The target is a DUF4325 domain-containing protein from Chromatiaceae.

Target sequence: MNPTPERQLVPLQHAAERHFFGMRHAAVPERERIEGFLSEGFEVVIDFAGAAVTQSFVDELVGRLILEQGPGVLQRLVFKNCTDDTRAILRFVAADRLDQYLKNNTH

Starting antibody Fv, with VH and VL each numbered sequentially: VH: QVQLQQSGTELKKPGASVKISCKATGYDFKYDYLEWIKQRPGHGLEWIGEIDPEYGTANYNENFKGKATFTANTSSNTVYMQLSSLTSEDSAVYYCARPKDLSGLDYWGQGTLVTVSA VL: DIVMTQSQKFMSTSVGDRVSVTCKASQNVRYLVAWYQEKPGQSPKTLIYSVIFRHSGVPDRFTGSASGTDFTLTITNVQSEDLAEYFCQQIFYSPVTFGGGTKLEIK

Structure prediction before any mutation:
């Protein structure tokens, strides 16, 4: 019997304000924070409130997690306060990286 | 342990309304959306929509706009779905469920049977 | 809306057999497909997510696969407790949509 994992909040608003000049680059510190919490056994809430995100930002933030850890990582993430555009980007990024993961790991 | 407990069976007449509850236990209620699913025999499952219980904000399937309304009471860890202007087409089992975005639903309530008959 | 078609409404099999439940998407939904099991008198439970990944506690006799827009849930060594209705779901397009279900009877 495993207890329900505790959750850590990662707000993106600060990163998004700096994002105008380096979208993919701005995602790296946030992804590293998420990875840290995941390695400690937490689930992570990623708060998109106030964040204007691009596909490249979301791919570096979440897409890389899927590719490197496998799609099971999605069971440990919550995407909160997403606009319709952000949800569409998340679905697109997840689909592409899942396809890549499966090609790399199902031979 | 995550658990979603729904209110009991409802018998209603056409034109009435009904309010179904879903109480969440075993996790931090405010961080997850909750979704509502309709099941009629022979018609499979239909997604009605979702609510963010922290803010009470909802997204509805277009087919259920005007039919379903979601609310939440964060102090009781409970979400509600109200169905208005009931017809026989609304007779179904209704589920609440917790989504994992991009991976489907991970926990389901036990279901609430709504029967609409004259 | 994306139509998920489970063309067989009923299937019958015997304990120990191998059975495949099929589901066809009306458009490319990538690999964002899940499978659910609904046993008589019980609520649905998640079996498979992302086409091939078993949810926690699901026996390895349940496997998933895909070819283009055709998705398959395969049950090997069928057990009497596998008597259920099985549903597919696509999660790539909004609104998310389910198949019509396939009832598996076991002799």
């Amino acid at each position: 019997m495993n207890p329900t994992p505790e959750r850590q909040l990662v707000p993106l608003q600060h990163a998004a304000e700096r994002h105008f000049f380096g979208m993919r680059h701005a995602a790296v510190p946030e992804r590293e924070r998420i990875e840290g919490f995941l390695s400690e056994g937490f689930e992570v809430v990623i708060d998109f409130a106030g964040a204007a995100v691009t596909q490249s930002f979301v791919d570096e933030l979440v897409g890389r997690l899927i590719l490197e850890q496998g799609p099971g990582v999605l069971q440990r993430l919550v995407f909160k306060n997403c606009t319709d555009d952000t949800r569409a980007i998340l679905r697109f990024v997840a689909a592409d990286r899942l396809d890549q993961y499966l090609k790399n790991n199902t031979h | 342990q995550v658990q979603l407990q729904q209110s009991g069976t409802e018998l209603k007449k056409p034109g009435a309304s009904v309010k179904i509850s879903c109480k969440a236990t075993g996790y931090d209620f405010k961080y997850d959306y909750l979704e509502w699913i309709k099941q009629r025999p022979g018609h499979g499952l239909e997604w009605i929509g979702e609510i963010d219980p922290e803010y009470g904000t909802a997204n509805y399937n277009e087919n259920f706009k005007g039919k379903a309304t979601f609310t939440a009471n964060t102090s009781s860890n409970t979400v509600y779905m109200q169905l208005s202007s009931l017809t026989s087409e609304d007779s179904a089992v209704y589920y609440c469920a917790r989504p994992k975005d991009l991976s489907g639903l991970d926990y389901w309530g036990q279901g609430t049977l709504v029967t609409v008959s004259a | 809306d994306i139509v998920m078609t489970q063309s067989q409404k009923f299937m019958s099999t015997s304990v120990g057999d191998r059975v495949s439940v099929t589901c066809k998407a009306s458009q490319n939904v990538r690999y964002l497909v899940a499978w659910y099991q609904e046993k008589p008198g019980q609520s649905p439970k998640t079996l498979i997510y992302s086409v091939i990944f078993r949810h926690s506690g699901v026996p390895d006799r349940f496997t998933g696969s895909a070819s283009g827009t055709d998705f398959t849930l395969t049950i090997t060594n069928v057990q009497s407790e596998d008597l259920a209705e099985y549903f597919c779901q696509q999660i790539f397009y909004s609104p998310v949509t389910f198949g019509g279900g396939t009832k598996l009877e076991i002799k």

All structures are computed, and every outcome comes from comparing predicted interfaces rather than from measurement.

## Trial 1: VL Y31R

VL Y31R, in CDR-L1, leaves predicted affinity about the same. The tyrosine lies against target Leu98, Asp99 and Leu102. Arginine keeps both leucines and forms a salt bridge with Asp99, but the charge pair brings no net gain. The starting design remains the baseline.

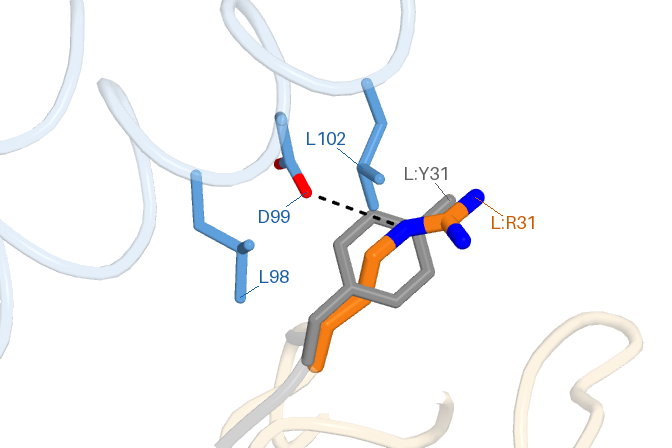
VL Y31R, with the old side chain in gray, the new one in orange, and target Leu98, Asp99 and Leu102 in blue. In every panel, a dashed line is a polar contact in that particular model; the description keeps to bonds found in a majority of the models.

## Trial 2: VH K100A

With VH K100A, in CDR-H3, predicted affinity decreases. Although close to the like charge of target Arg7, the lysine pairs with target Glu43 and rests against Gln75. Alanine only grazes Gln75, so losing these contacts probably outweighs any relief from repulsion. The mutation is dropped.

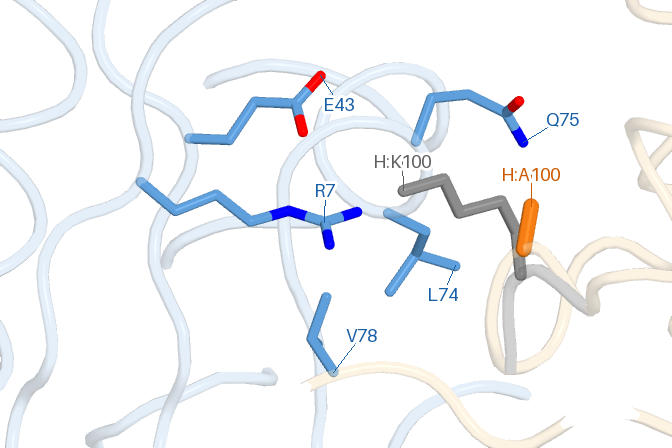
VH K100A near target Arg7, Glu43 and Gln75.

## Trial 3: VH G26N/R98Y, VL Y49R/F53V

Combining VH G26N/R98Y with VL Y49R/F53V gives a poorer predicted binder. VH Tyr98 replaces a like-charge approach to target Arg7 with a hydrogen bond, but VH Asn26 loses the backbone bond to target Thr4. VL Arg49 gives up target Gly72, while VL Val53 picks it up but no longer reaches Tyr101 or Leu102. No single loss can be blamed, and the baseline stands.

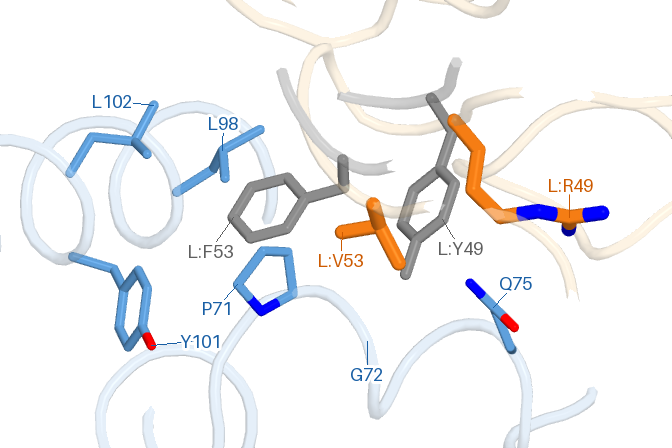
VL Y49R/F53V with target Pro71, Gly72, Gln75, Tyr101 and Leu102.

## Trial 4: VL Y31L

Predicted affinity is essentially unchanged by VL Y31L. Leucine still covers target Leu98 and Asp99, though not Leu102, which suggests that this helix surface does not require an aromatic ring. The baseline keeps tyrosine.

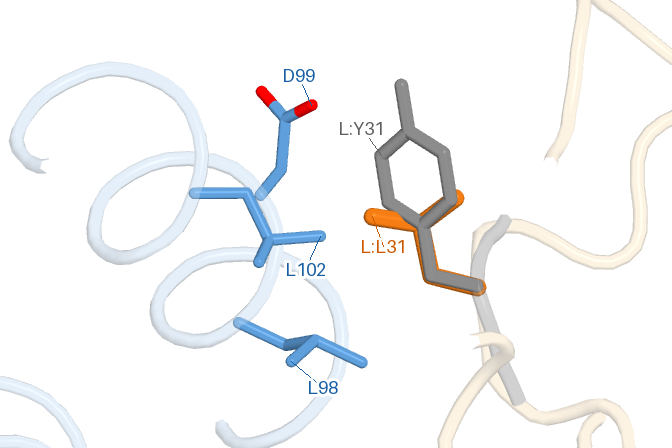
VL Y31L beside target Leu98, Asp99 and Leu102.

## Trial 5: VL S94L

VL S94L, in CDR-L3, yields a comparable predicted binder. Leucine packs against target Arg91, which serine hardly reaches, and VL Ile91 gains a backbone hydrogen bond to that residue. VH Asp101 loses its salt bridge with target Arg87, possibly offsetting these gains. Serine stays.

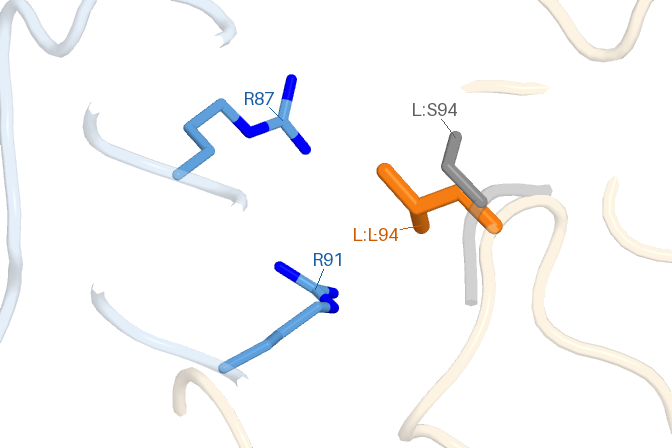
VL S94L with target Arg87 and Arg91.

## Trial 6: VH L102E, VL F53N/F92I

Predicted affinity is far lower with VH L102E plus VL F53N/F92I. In the baseline, VH Leu102 nestles among target Leu74, Phe79 and Arg91, while the two VL phenylalanines cover helix surfaces. The mutant cannot be placed reliably on the target, so its contacts are unknown. Burying a charge in a largely hydrophobic site is a plausible cause, although the lost rings may also matter. The set is discarded.

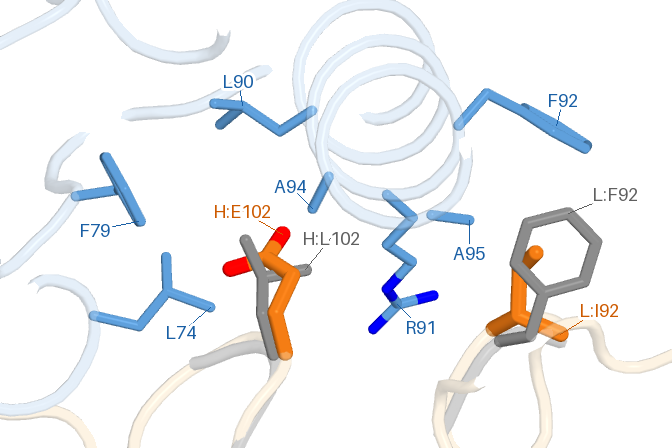
VH L102E and VL F92I with target Leu74, Phe79, Arg91, Phe92 and Ala95.

## Trial 7: VH Y33R

VH Y33R, in CDR-H1, makes a better predicted binder. Tyrosine only brushes target Phe79, Asn81, Cys82 and Arg87, whereas arginine packs against Arg87. Arginines can stack despite their like charges, especially near an acid such as VH Glu50. However, VH Asp101 loses its bridge to target Arg87, so the contacts do not fully explain the gain. This design becomes the baseline.

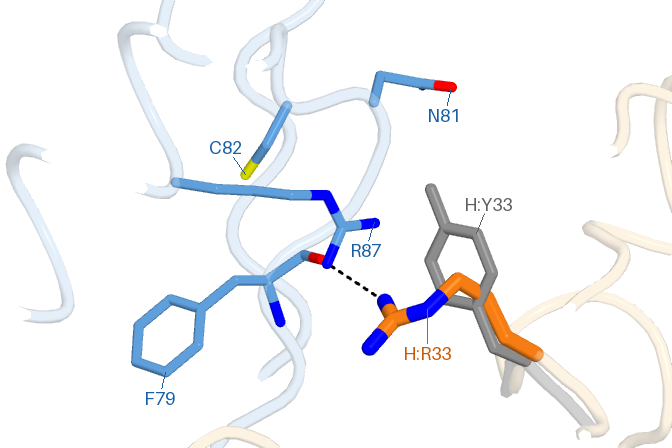
VH Y33R among target Phe79, Asn81, Cys82 and Arg87.

## Trial 8: VH Y31N/E50Y/S103T, VL F53W

VH Y31N/E50Y/S103T with VL F53W has little effect on predicted affinity. VH Thr103 adds packing with target Leu74, and VL Trp53 reaches target Leu98. Against that, VH Tyr50 forfeits the salt bridge to target Arg87, and VH Asn31 loses target Lys80. Gains and losses may cancel, and none of the mutations is kept.

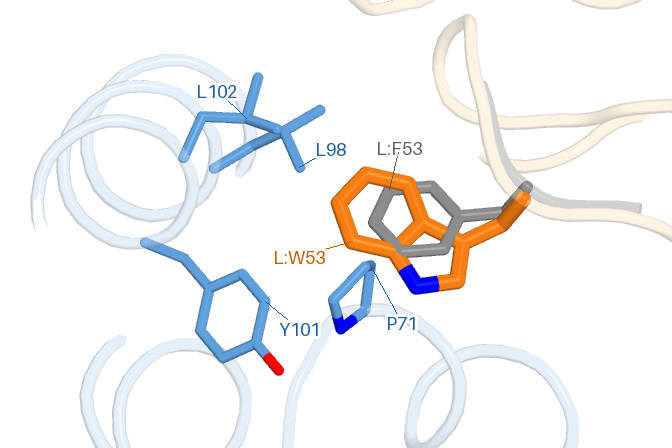
VL F53W with target Pro71, Leu98, Tyr101 and Leu102.

## Trial 9: VH D28E/Y31E/K100W, VL Y49K

Under VH D28E/Y31E/K100W and VL Y49K, predicted affinity decreases. VH Glu31 pairs with target Arg7, and VH Trp100 hydrogen-bonds to the target backbone at Leu74, Gln75 and Leu77. Yet the salt bridges from VH Lys100 to target Glu43 and VH Glu50 to target Arg87 disappear, along with the packing of both replaced tyrosines. These mixed changes single out no cause, and the baseline holds.

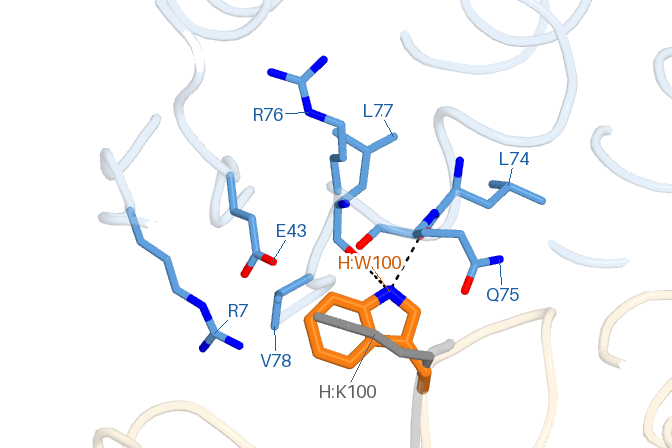
VH K100W near target Glu43, Leu74, Gln75, Leu77 and Val78.

## Trial 10: VL Y31L

Tried with VH Arg33 in place, VL Y31L leaves predicted affinity level. Leucine and tyrosine both contact target Leu98 and Asp99, and nothing changes elsewhere. The mutation is not adopted here.

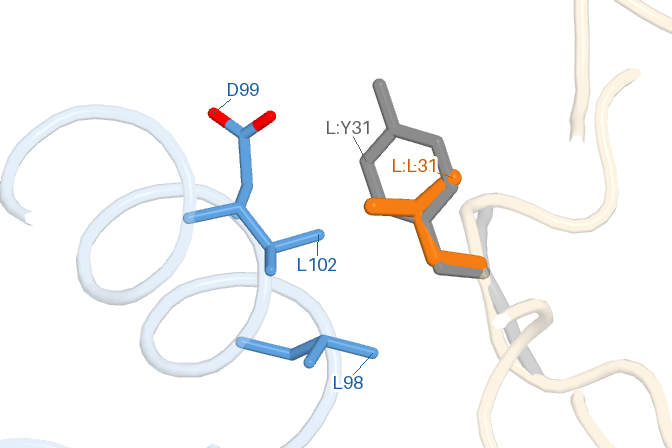
VL Y31L facing target Leu98, Asp99 and Leu102.

## Trial 11: VL F92L

The CDR-L3 mutant VL F92L is neither a better nor a poorer predicted binder. Leucine keeps target Arg91 and trades Ala95 for target Phe92, which VL Tyr93 now also touches. Either hydrophobic side chain seems to suit this spot, and the baseline is unchanged.

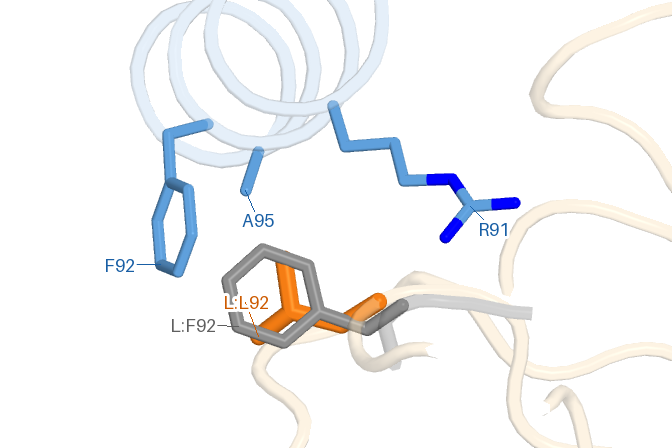
VL F92L beside target Arg91, Phe92 and Ala95.

## Trial 12: VH K30E/D32Y/S103Q

Predicted affinity is lower for VH K30E/D32Y/S103Q. VH Glu30 retains the backbone bond to target Lys80, and VH Gln103 bonds to the target backbone at Pro71 and Gln75. VH Tyr32 reaches target Glu43 and Val78 but surrenders the salt bridge to Arg7, while VH Glu50 loses its bridge to target Arg87. The lost charge pairs may outweigh the new bonds. The set is dropped.

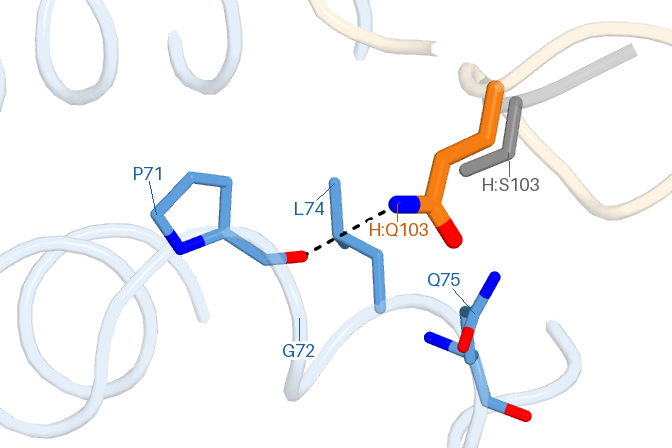
VH S103Q with target Pro71, Gly72, Leu74 and Gln75.

## Trial 13: VH D101L/S103T, VL Y31L

With VH D101L/S103T and VL Y31L, predicted affinity increases. VH Leu101 gives up aspartate's hydrogen bond to the target Phe79 backbone but packs across Phe79, Arg87 and Leu90. VH Thr103 keeps the bond to target Gln75 and adds Leu74, while VH Lys100 loses its hold on target Glu43 and Gln75. Since VL Y31L alone is neutral, fuller hydrophobic packing by CDR-H3 is the likely reason, though neither VH mutation is isolated. All three enter the baseline.

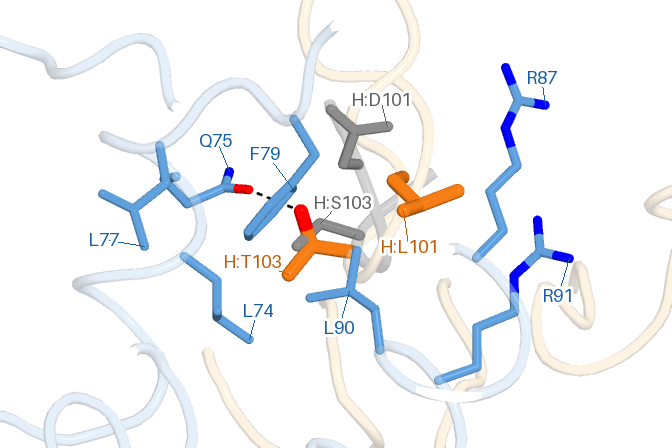
VH D101L/S103T with target Leu74, Gln75, Phe79, Arg87 and Leu90.

## Trial 14: VH G56N/K100N, VL F53T/F92L

VH G56N/K100N together with VL F53T/F92L produces a better predicted binder. VH Lys100 sits near target Arg7 without a compensating bridge; neutral asparagine instead hydrogen-bonds to the target backbone at Leu74 and Leu77. VL Leu92 reaches target Phe92, VL Thr53 sheds most of the ring's packing, and VH Asn56 makes no lasting contact. Exchanging repulsion for hydrogen bonds may help, but the gain belongs to the whole set, which is carried forward.

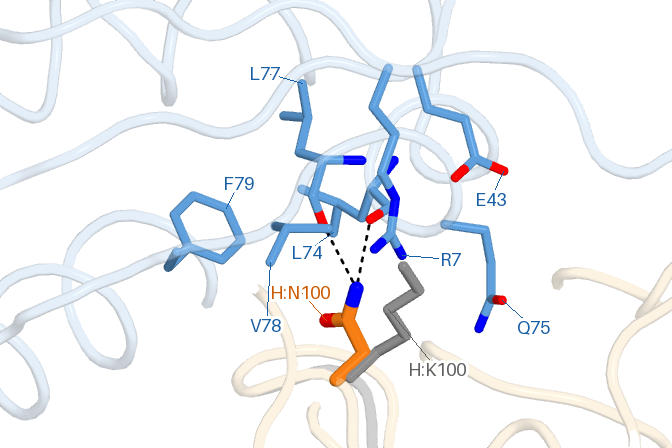
VH K100N near target Arg7, Glu43, Leu74 and Leu77.

## Trial 15: VL L31P

Predicted affinity holds steady with VL L31P. Proline preserves leucine's contacts with target Leu98, Asp99 and Leu102 and adds Ala95, again suggesting a permissive position. Leucine stays in the baseline.

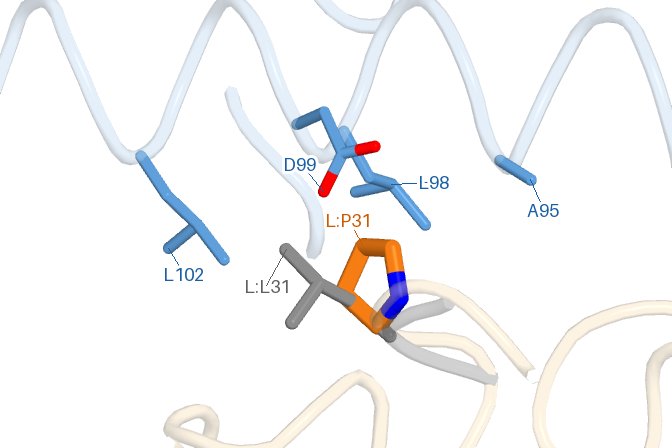
VL L31P against target Ala95, Leu98, Asp99 and Leu102.

## Trial 16: VL H55A

VL H55A, in CDR-L2, gives a similar predicted binder. Histidine only skims target Gln75 and alanine has no stable contact, so there is probably little to lose. The backbone bond from VH Gly26 to target Thr4 also disappears without evident cost. The baseline is retained.

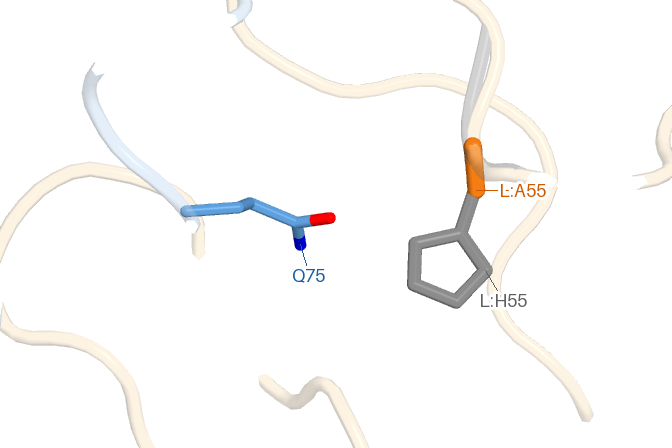
VL H55A near target Gln75.

## What the target wants

The best design comes from trial 14 and carries VH Y33R/G56N/K100N/D101L/S103T and VL Y31L/F53T/F92L. Its predicted affinity is far higher than that of the starting design, and its interface is modelled with confidence.

Final sequence: VH: QVQLQQSGTELKKPGASVKISCKATGYDFKYDRLEWIKQRPGHGLEWIGEIDPEYNTANYNENFKGKATFTANTSSNTVYMQLSSLTSEDSAVYYCARPNLLTGLDYWGQGTLVTVSA VL: DIVMTQSQKFMSTSVGDRVSVTCKASQNVRLLVAWYQEKPGQSPKTLIYSVITRHSGVPDRFTGSASGTDFTLTITNVQSEDLAEYFCQQILYSPVTFGGGTKLEIK

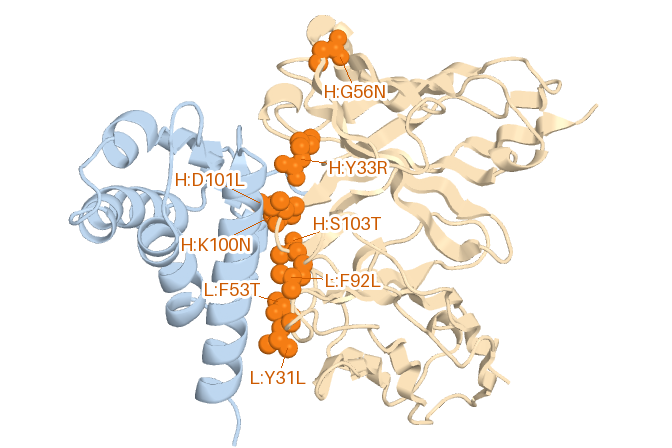
The final complex, with the target in pale blue, the binder in pale orange and the mutated side chains as orange spheres.

The predictions favor a hydrophobic CDR-H3 tip, with VH Leu101 and Leu102 covering target Leu74, Phe79 and Leu90. Neutral hydrogen-bonding residues flank it: VH Asn100 meets the target backbone, and VH Thr103 meets target Gln75. Around this core, VH Asp32 pairs with target Arg7, VH Glu50 with target Arg87, and VH Asp52 and Glu54 with target Lys80. VH Arg33, against target Arg87, is the only mutation that raises predicted affinity when tried alone.

Along the target helix, VL Arg30 pairs with target Asp96 and Asp99. VL position 92 accepts leucine or phenylalanine, and VL position 31 tolerates every side chain tried.

The predictions disfavor trimming VH position 100 to alanine. With less certainty, because the mutations come in groups, they also argue against removing the acid at VH position 32 and, above all, against placing a charge at VH position 102.